# Side-chain changes in a minibinder against a TolB-like beta-propeller

The target was a six-bladed, TolB-like beta-propeller from Phytophthora cactorum.

Target sequence: MNNESDAVLYAGDPGSGNERLSARFINANAIALNPDDDLFILDGRQRKILKITGDNTSTFASFNTLSEYLNDITVDFSGNVYLTDGQSNSIFKMDSFGNISTFVYINKSDGAQFNPVGVAVDSADNVYTTDWNRVLKFTQNGTMTVVAGTETYGYADGVGEAAVFCLPKSLTVGSDGDLYVADTYNNCIRKISLTTNAVTT

Starting binder: MKEQREITPEEALEVLQDFADNEDEDEEIDIYEDEDGRAVIDYKGVEYILLASSKQSAMLVDIAQNMGFSLVEDFIEQARLIFGL

Modelled complex:
């Protein structure tokens, strides 16, 4: 529809004869678009990532060796896919050929283990994730920094660790280059300046 | 229908700690949301219904389903923080 509010079936079974519309999902948990407008779909129960290019659906990857509890998917500008897995304390990276590697694994000696849920990538291929009540940044060479948040559940605006979140579960990088966080149990969207780490509502 | 007991957040932490202390005894635990939106801890044949705010209940179910129970002591610490205890 040319109307901005209409929803239409884009993919999945109702048997329309279109390969994209005949795709079968069991549990589509998350989606992401690459720069070429290919759609990646995380189907956790099938342990598959599906890829839709135009009208064609293919299995991009099967991940029998990963947890069935993958949380989120995103795609960087180079076509690499990132998957978050709270149960293995890992972010996985998958190249355009479907080869899977561990991008991040953190085994903390104290405090709560690394629990990545939401994941997003900026135009410089930095990877951002939610980890309990924090937002973390990972560079491709493995440098980790805390963008904002602490161990504490709550609400506060501020810079970096002065900010407080309540179990945020999703985030994305906006066209302005800043990070937008669904602060799930505060029922709001938080904006993080990626140049100052200032968190506002 | 299983035996059901209503519990406070403090009592829920005790149930979870009992599970952590006895994890080698092949007992299982499950945490889920019932039809009324309440968090239920299913342990040793009893459904323990958590008497907490809807927000606390939703958060507890959320982290249980996200992380599972392989790191049960981490889960208990997060539950304590959620309950303010």
């Amino acid at each position: 529809m040319n109307n901005e509010s209409d929803a239409v079936l884009y993919a999945g079974d109702p048997g329309s004869g279109n390969e994209r519309l005949s795709a079968r999902f069991i549990n589509a948990n998350a989606i992401a678009l690459n720069p070429d407008d290919d759609l990646f779909i995380l189907d956790g129960r099938q342990r598959k990532i599906l890829k839709i290019t135009g009208d064609n659906t293919s299995t991009f990857a099967s991940f029998n060796t990963l947890s069935e509890y993958l949380n989120d998917i995103t795609v960087d500008f180079s076509g690499n896919v990132y998957l978050t897995d709270g149960q293995s304390n890992s972010i996985f990276k998958m190249d355009s050929f479907g080869n899977i590697s561990t991008f991040v694994y953190i085994n903390k000696s104290d405090g709560a283990q690394f629990n990545p849920v939401g994941v997003a990538v900026d135009s410089a291929d930095n990877v951002y994730t939610t980890d309990w009540n924090r937002v973390l940044k990972f560079t491709q060479n493995g440098t980790m920094t805390v963008v904002a948040g602490t161990e504490t559940y709550g609400y506060a605006d501020g810079v970096g660790e002065a900010a407080v979140f309540c179990l945020p579960k999703s985030l994305t990088v906006g066209s302005d280059g800043d990070l937008y966080v669904a602060d799930t149990y505060n029922n709001c969207i938080r904006k993080i300046s990626l140049t100052t780490n200032a968190v506002t509502t | 229908m299983k035996e059901q007991r209503e519990i406070t957040p403090e009592e829920a932490l005790e149930v979870l700690q009992d599970f952590a202390d006895n994890e080698d005894e092949d007992e299982e635990i499950d945490i889920y949301e019932d039809e009324d939106g309440r968090a239920v801890i299913d342990y040793k044949g009893v459904e323990y219904i958590l008497l907490a705010s809807s927000k606390q209940s939703a958060m507890l179910v959320d982290i249980a389903q996200n992380m599972g129970f392989s790191l049960v002591e981490d889960f208990i610490e997060q539950a304590r923080l959620i309950f303010g205890l």

Every structure and binding effect described here was predicted by computation, and none was measured.

## Binder helices 2 and 3 and their connecting loop

In step 1, Ile63Trp + Gln78Tyr made the binder's predicted binding far worse. Ile63, in helix 2, had rested against target Trp132 and Leu167, while Gln78, in helix 3, had touched target Trp132 and Tyr153 and hydrogen-bonded to the latter. The variant could not be placed reliably on the target. Two added aromatic rings may have crowded this patch, but their effects were not separable, and the starting binder remained the working design.

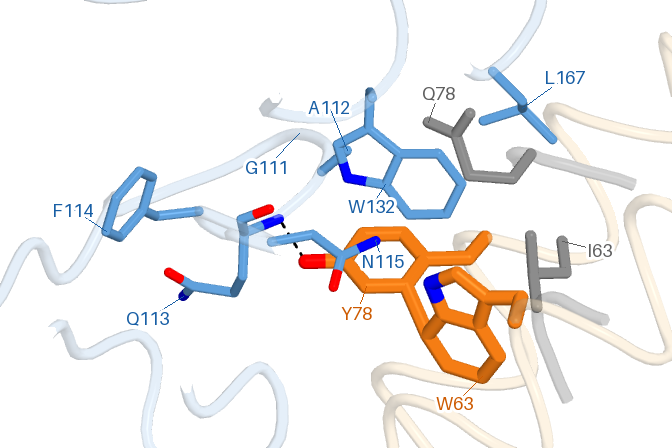
Ile63Trp + Gln78Tyr near target Gln113, Trp132 and Leu167, with old side chains in gray, new ones in orange and target residues in blue. In every panel, a dashed line is a polar contact in that particular model; the text follows the consensus of the predictions, so the two can differ.

As a result of Asp74Gln, in step 2, predicted affinity held steady. Asp74, in helix 3, had contacted target Ala112 and hydrogen-bonded to the backbone of target Gln113. Glutamine kept a bond to that backbone and lay against Gln113 in place of Ala112. The negative charge therefore seemed dispensable, but the change was not adopted.

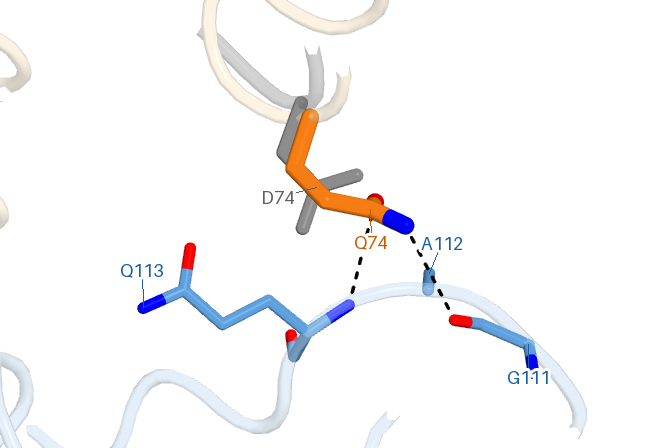
Asp74Gln beside target Gly111, Ala112 and Gln113.

Step 3 concerned Met67Tyr + Gly84Glu, which helped predicted binding and gave a new working design. In the loop after helix 2, Met67 had reached only target Trp132, whereas tyrosine also met target Asn115, Val117 and Leu167. Binder Leu71 lost its contact with target Gln113. Position 84 made no lasting contact in either form. The broad ring plausibly filled its site better, although glutamate could also have contributed by favoring helix 3 more than glycine did.

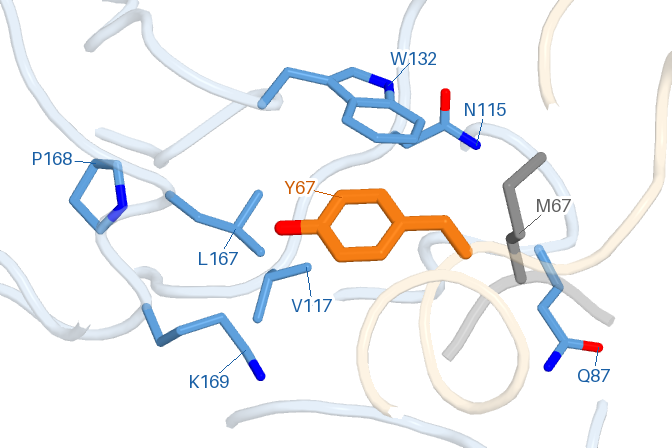
Met67Tyr among target Asn115, Val117, Trp132 and Leu167.

In step 4, Gln78Met left the binder far worse in predicted binding and was discarded. The glutamine had lain against target Trp132 and hydrogen-bonded to target Tyr153; with methionine, no dependable arrangement of the complex emerged. Methionine is similar in length but lacks the amide, which suggested that this position needed a well-placed polar group.

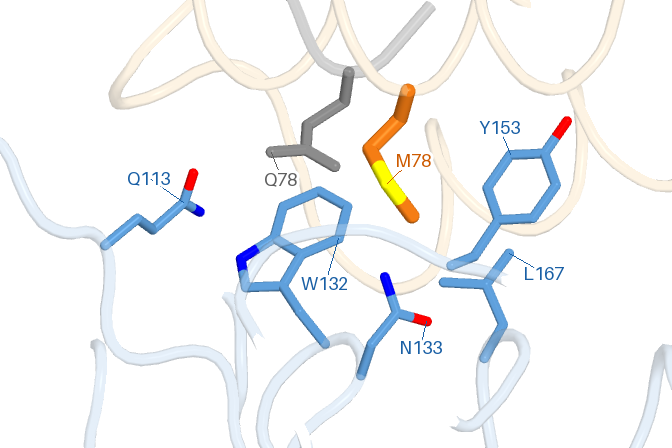
Gln78Met near target Trp132 and Tyr153.

## Binder helix 2 and an outlying loop

With Met59Tyr, in step 5, computed affinity fell sharply, and the working design stood. Met59 had nestled among target Tyr153, Cys166, Leu167 and Tyr185, and the variant had no well-defined binding position. A flexible, unbranched side chain probably followed this hydrophobic surface in a way that a rigid ring could not.

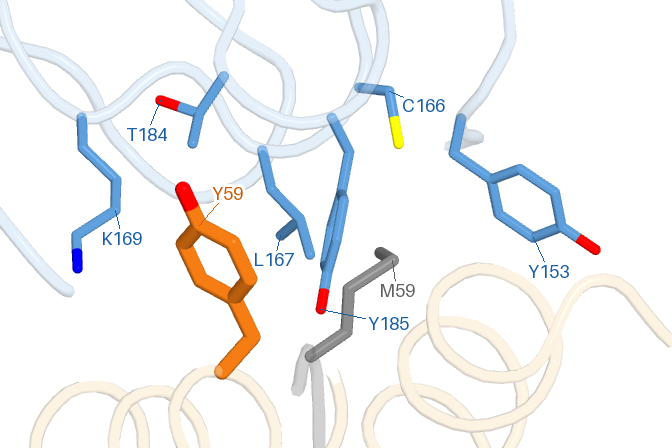
Met59Tyr among target Tyr153, Cys166, Leu167 and Tyr185.

Step 6 examined Glu23Asp, which improved predicted binding and was carried forward. This binder loop residue had no persistent contact with the target before or after being shortened, so the contacts did not explain the gain.

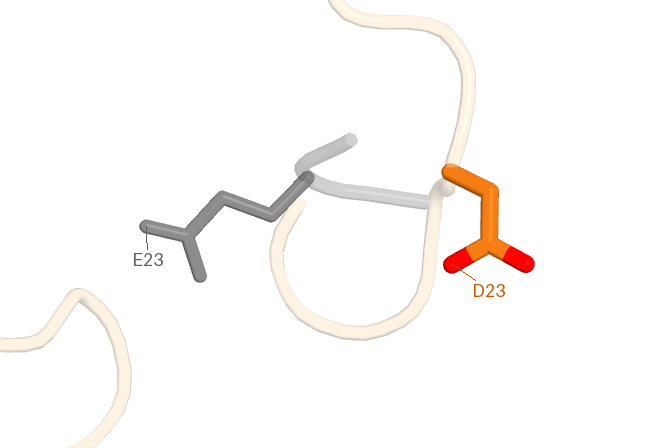
Glu23Asp, with the old binder laid onto the new pose and no target residue near enough to draw.

In step 7, Asp62Pro made modelled binding far worse and was rejected. Asp62 had formed a salt bridge with target Lys169 and a hydrogen bond with target Tyr185, lying close against both. No trustworthy pose was found with proline, which offers no carboxylate and tends to break helices. Either property could have accounted for the loss.

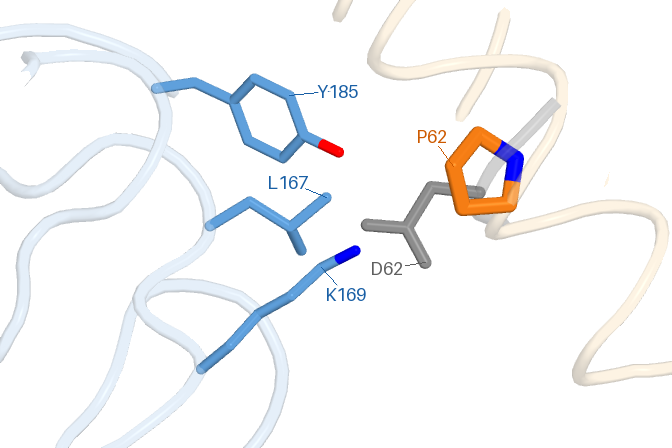
Asp62Pro near target Leu167, Lys169 and Tyr185.

Following Ala58Met, in step 8, predicted affinity decreased, and alanine was retained. Both residues only grazed target Tyr185 from helix 2. The longer side chain thus added no useful packing, although the contacts did not show why it did harm.

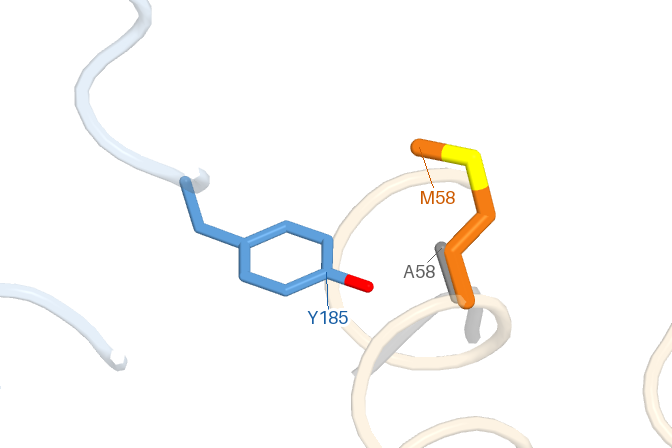
Ala58Met beside target Tyr185.

## Around target Trp132 and Tyr185

Step 9 brought Asn66Arg + Tyr67Ile + Asp74Glu, which hurt predicted binding and was not kept. Asn66 had only brushed target Asn71, Gln87 and Lys169, whereas arginine hydrogen-bonded to target Asn115 and lay against it and Leu167. Asp74 had by now only skimmed target Gly111 and Gln113; glutamate contacted Ala112 and bonded to the Gln113 backbone.

Isoleucine, however, kept only target Trp132 from the tyrosine's broad footprint, the binder shifted, and its Phe69 left Trp132. The new polar contacts may not have offset the lost aromatic packing, though no change was tested alone.

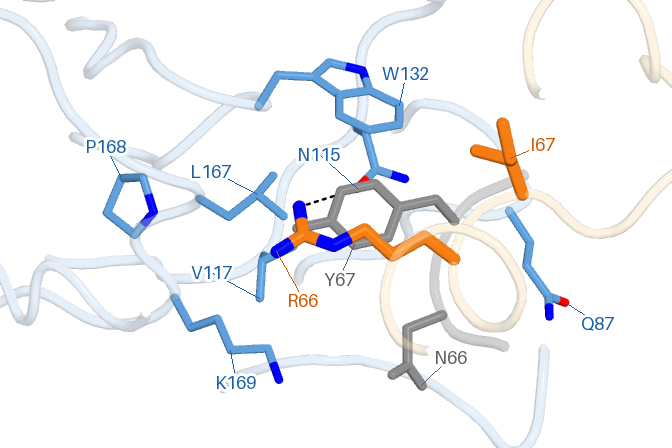
Asn66Arg + Tyr67Ile near target Asn115, Val117, Trp132 and Leu167.

In step 10, Lys55Met + Ile63Tyr + Gly68Ser made predicted binding far worse, and the working design was unchanged. Lys55 had leaned on target Tyr185 and hydrogen-bonded to its backbone, Ile63 had touched target Trp132, and the Gly68 backbone had bonded to target Gln113 and Asn115. The variant's placement was uncertain. As in step 1, a ring at position 63 may have been too bulky, but losing the lysine or the flexible loop glycine could also have mattered.

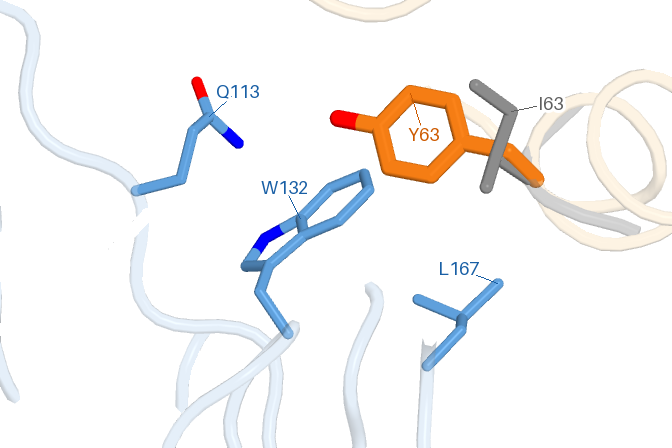
Ile63Tyr near target Gln113, Trp132 and Leu167, with the variant laid onto the earlier design's pose.

After Lys55Ile, in step 11, expected affinity stayed about level, and the lysine was kept. Isoleucine gave up the hydrogen bond to the backbone of target Tyr185 but still lay against that residue, while binder Leu85 gained a contact with target Tyr153. Neither the bond nor the positive charge appeared essential in this setting.

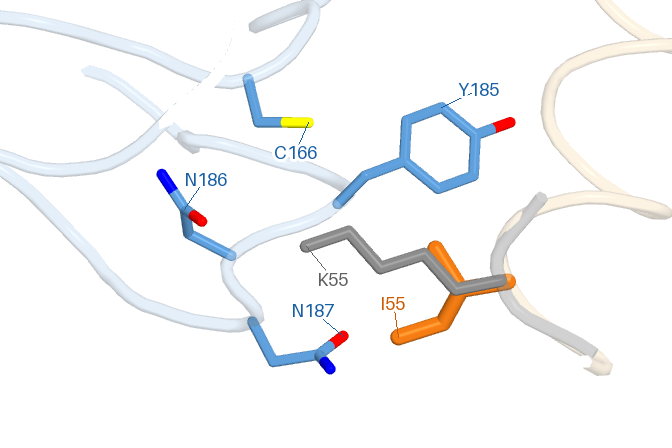
Lys55Ile near target Cys166, Tyr185 and Asn186.

Step 12 turned to Asp62Asn + Phe69Asn, which greatly hurt predicted binding and was set aside. Asn62 remained against target Lys169 and Tyr185 but lost the salt bridge and the hydrogen bond. Position 69 traded packing against target Gln113 and Trp132 for hydrogen bonds to the backbone of target Gln87, and binder Tyr67 parted from target Asn115 and Leu167.

Binder Ile63 gained target Leu167, and binder Asp74 and Gln78 gained target Ala112, evidently without compensating. The missing charge, the missing ring or both could have been responsible.

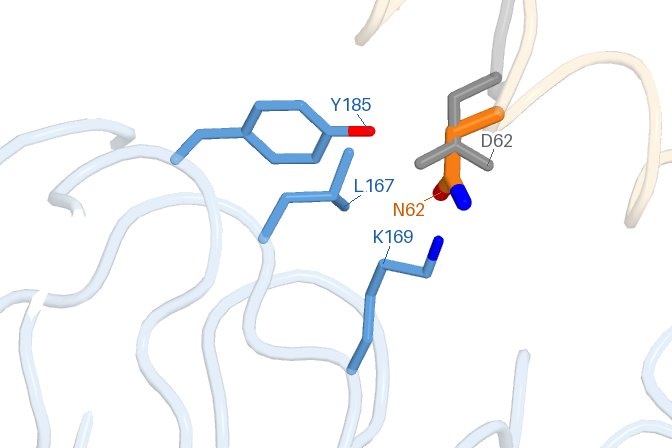
Asp62Asn near target Leu167, Lys169 and Tyr185.

## The binder's periphery and contact face

In step 13, Glu27Val made no appreciable difference to predicted binding and was not adopted. Neither side chain engaged the target steadily from this binder loop, consistent with the tolerance of a swap from charged to hydrophobic.

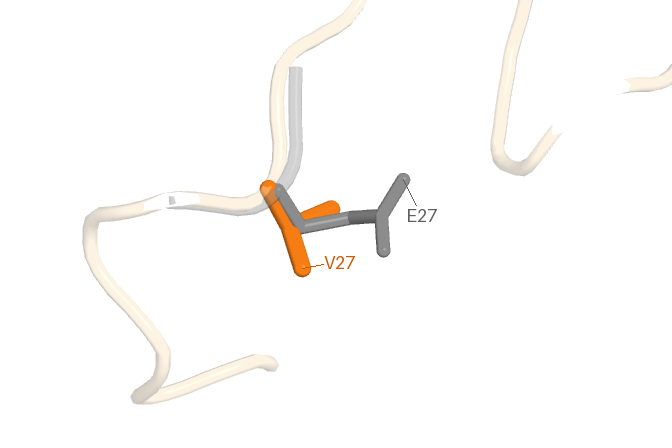
Glu27Val, with no target residue near enough to draw.

As a result of Pro9Lys + Ala64Phe + Ile82Val, in step 14, predicted affinity increased, and this variant became the working design. Position 9 in helix 1 and position 64 in helix 2 had no sustained target contact before or after. In helix 3, valine preserved the isoleucine's contact with target Tyr153.

Binder Ile63 additionally reached target Tyr153 and Leu167, and binder Phe69 reached target Ala112. Altered packing within the binder may have seated it more closely, but no single change could be credited.

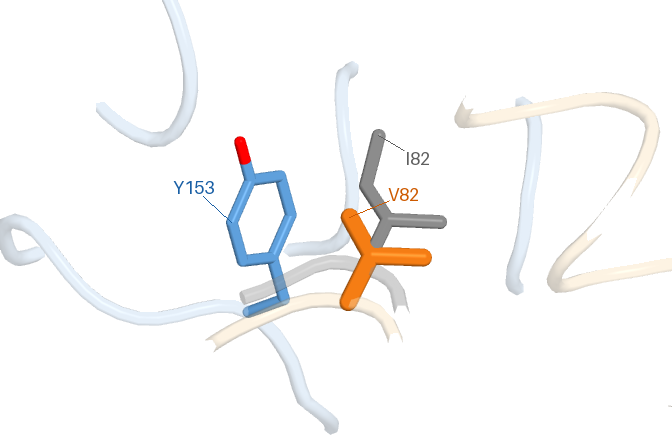
Ile82Val beside target Tyr153.

Step 15 concerned Lys55His + Met59Thr, which was very damaging to predicted binding and was dropped. Lys55 had held target Tyr185, and Met59 had spanned target Tyr153, Cys166, Leu167 and Tyr185; the variant settled into no convincing pose. Short, polar threonine was the likelier cause, since position 55 had accepted isoleucine and position 59 had not accepted tyrosine, but histidine was not ruled out.

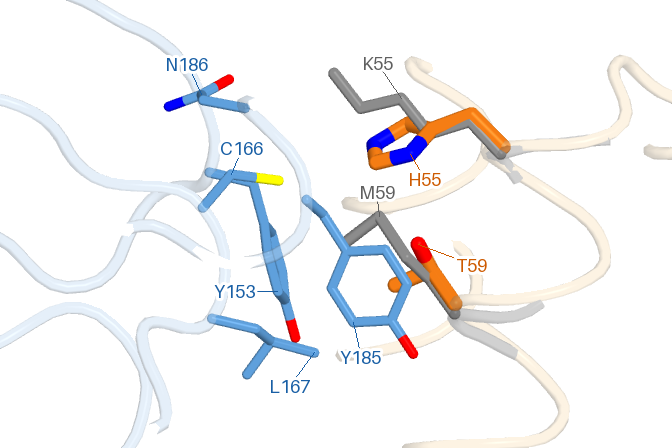
Lys55His + Met59Thr near target Tyr153, Cys166, Leu167 and Tyr185, with the variant laid onto the earlier design's pose.

In step 16, Phe69Asp made computed binding far worse and was not retained. The phenyl ring had covered target Ala112 and Trp132, whereas aspartate found no steady partner. Binder Asn66 also lost its backbone hydrogen bond to target Asn115, and binder Tyr67 lost target Asn115 and Leu167. Tyr67 had done the same in step 12, suggesting that the ring at position 69 held the neighboring loop in place.

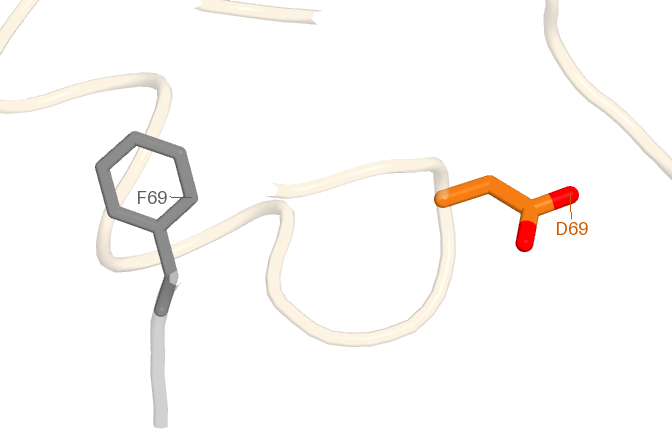
Phe69Asp, with the old binder laid onto the new pose and no target residue near enough to draw.

With Asp18Glu + Ser57Asn, in step 17, predicted affinity was essentially unchanged, and the working design stood. These conservative changes, in helices 1 and 2 respectively, involved positions with no stable target contact in either form.

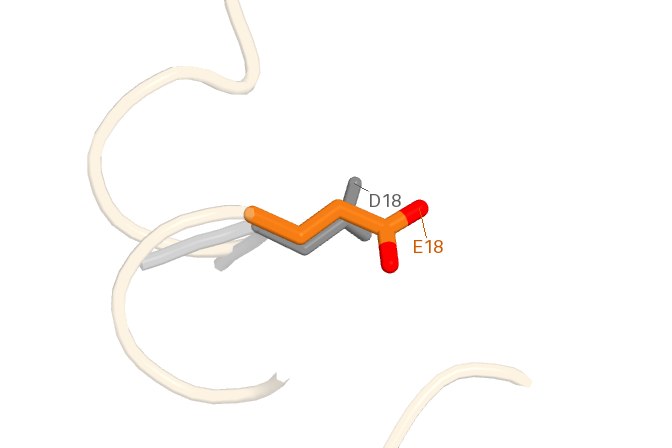
Asp18Glu, with no target residue near enough to draw.

## The assembled complex

The best design was that of step 14, carrying Pro9Lys + Glu23Asp + Ala64Phe + Met67Tyr + Ile82Val + Gly84Glu. It was predicted to bind far better than the starting binder, and its interface was modelled with confidence.

Final binder: MKEQREITKEEALEVLQDFADNDDEDEEIDIYEDEDGRAVIDYKGVEYILLASSKQSAMLVDIFQNYGFSLVEDFIEQARLVFEL

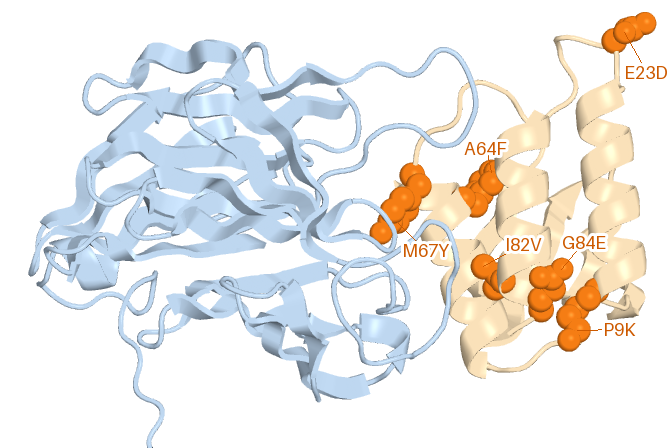
The whole final complex, with the target in pale blue, the binder in pale orange and side chains that differ from the start as orange spheres.

## What the target wants from a binder

The predictions favored close hydrophobic packing around target Trp132, Tyr153, Leu167 and Tyr185. On the binder, this meant flexible methionine at position 59, compact isoleucine at 63 and aromatic rings at 67 and 69, with Leu81, Val82 and Leu85 against target Tyr153. The evidence was most direct for Met59 and Phe69, each of which was replaced alone.

Among polar residues, the predictions favored binder Gln78, bonded to target Tyr153, and Asp62, paired with target Lys169 and Tyr185, although the role of that charge was never isolated. Binder Asn66, Gly68 and Ser70 added hydrogen bonds along the target loop from Lys108 to Asn115. Position 55 tolerated isoleucine, and position 74 tolerated glutamine.

The predictions argued against tyrosine at 59, methionine at 58 or 78, proline at 62 and small polar residues at 69. Large rings at 63, threonine at 59 and isoleucine at 67 were also suspect, but appeared only alongside other changes. Each predicted gain included a change away from the interface, so such positions also merited attention, even where the contacts offered no explanation.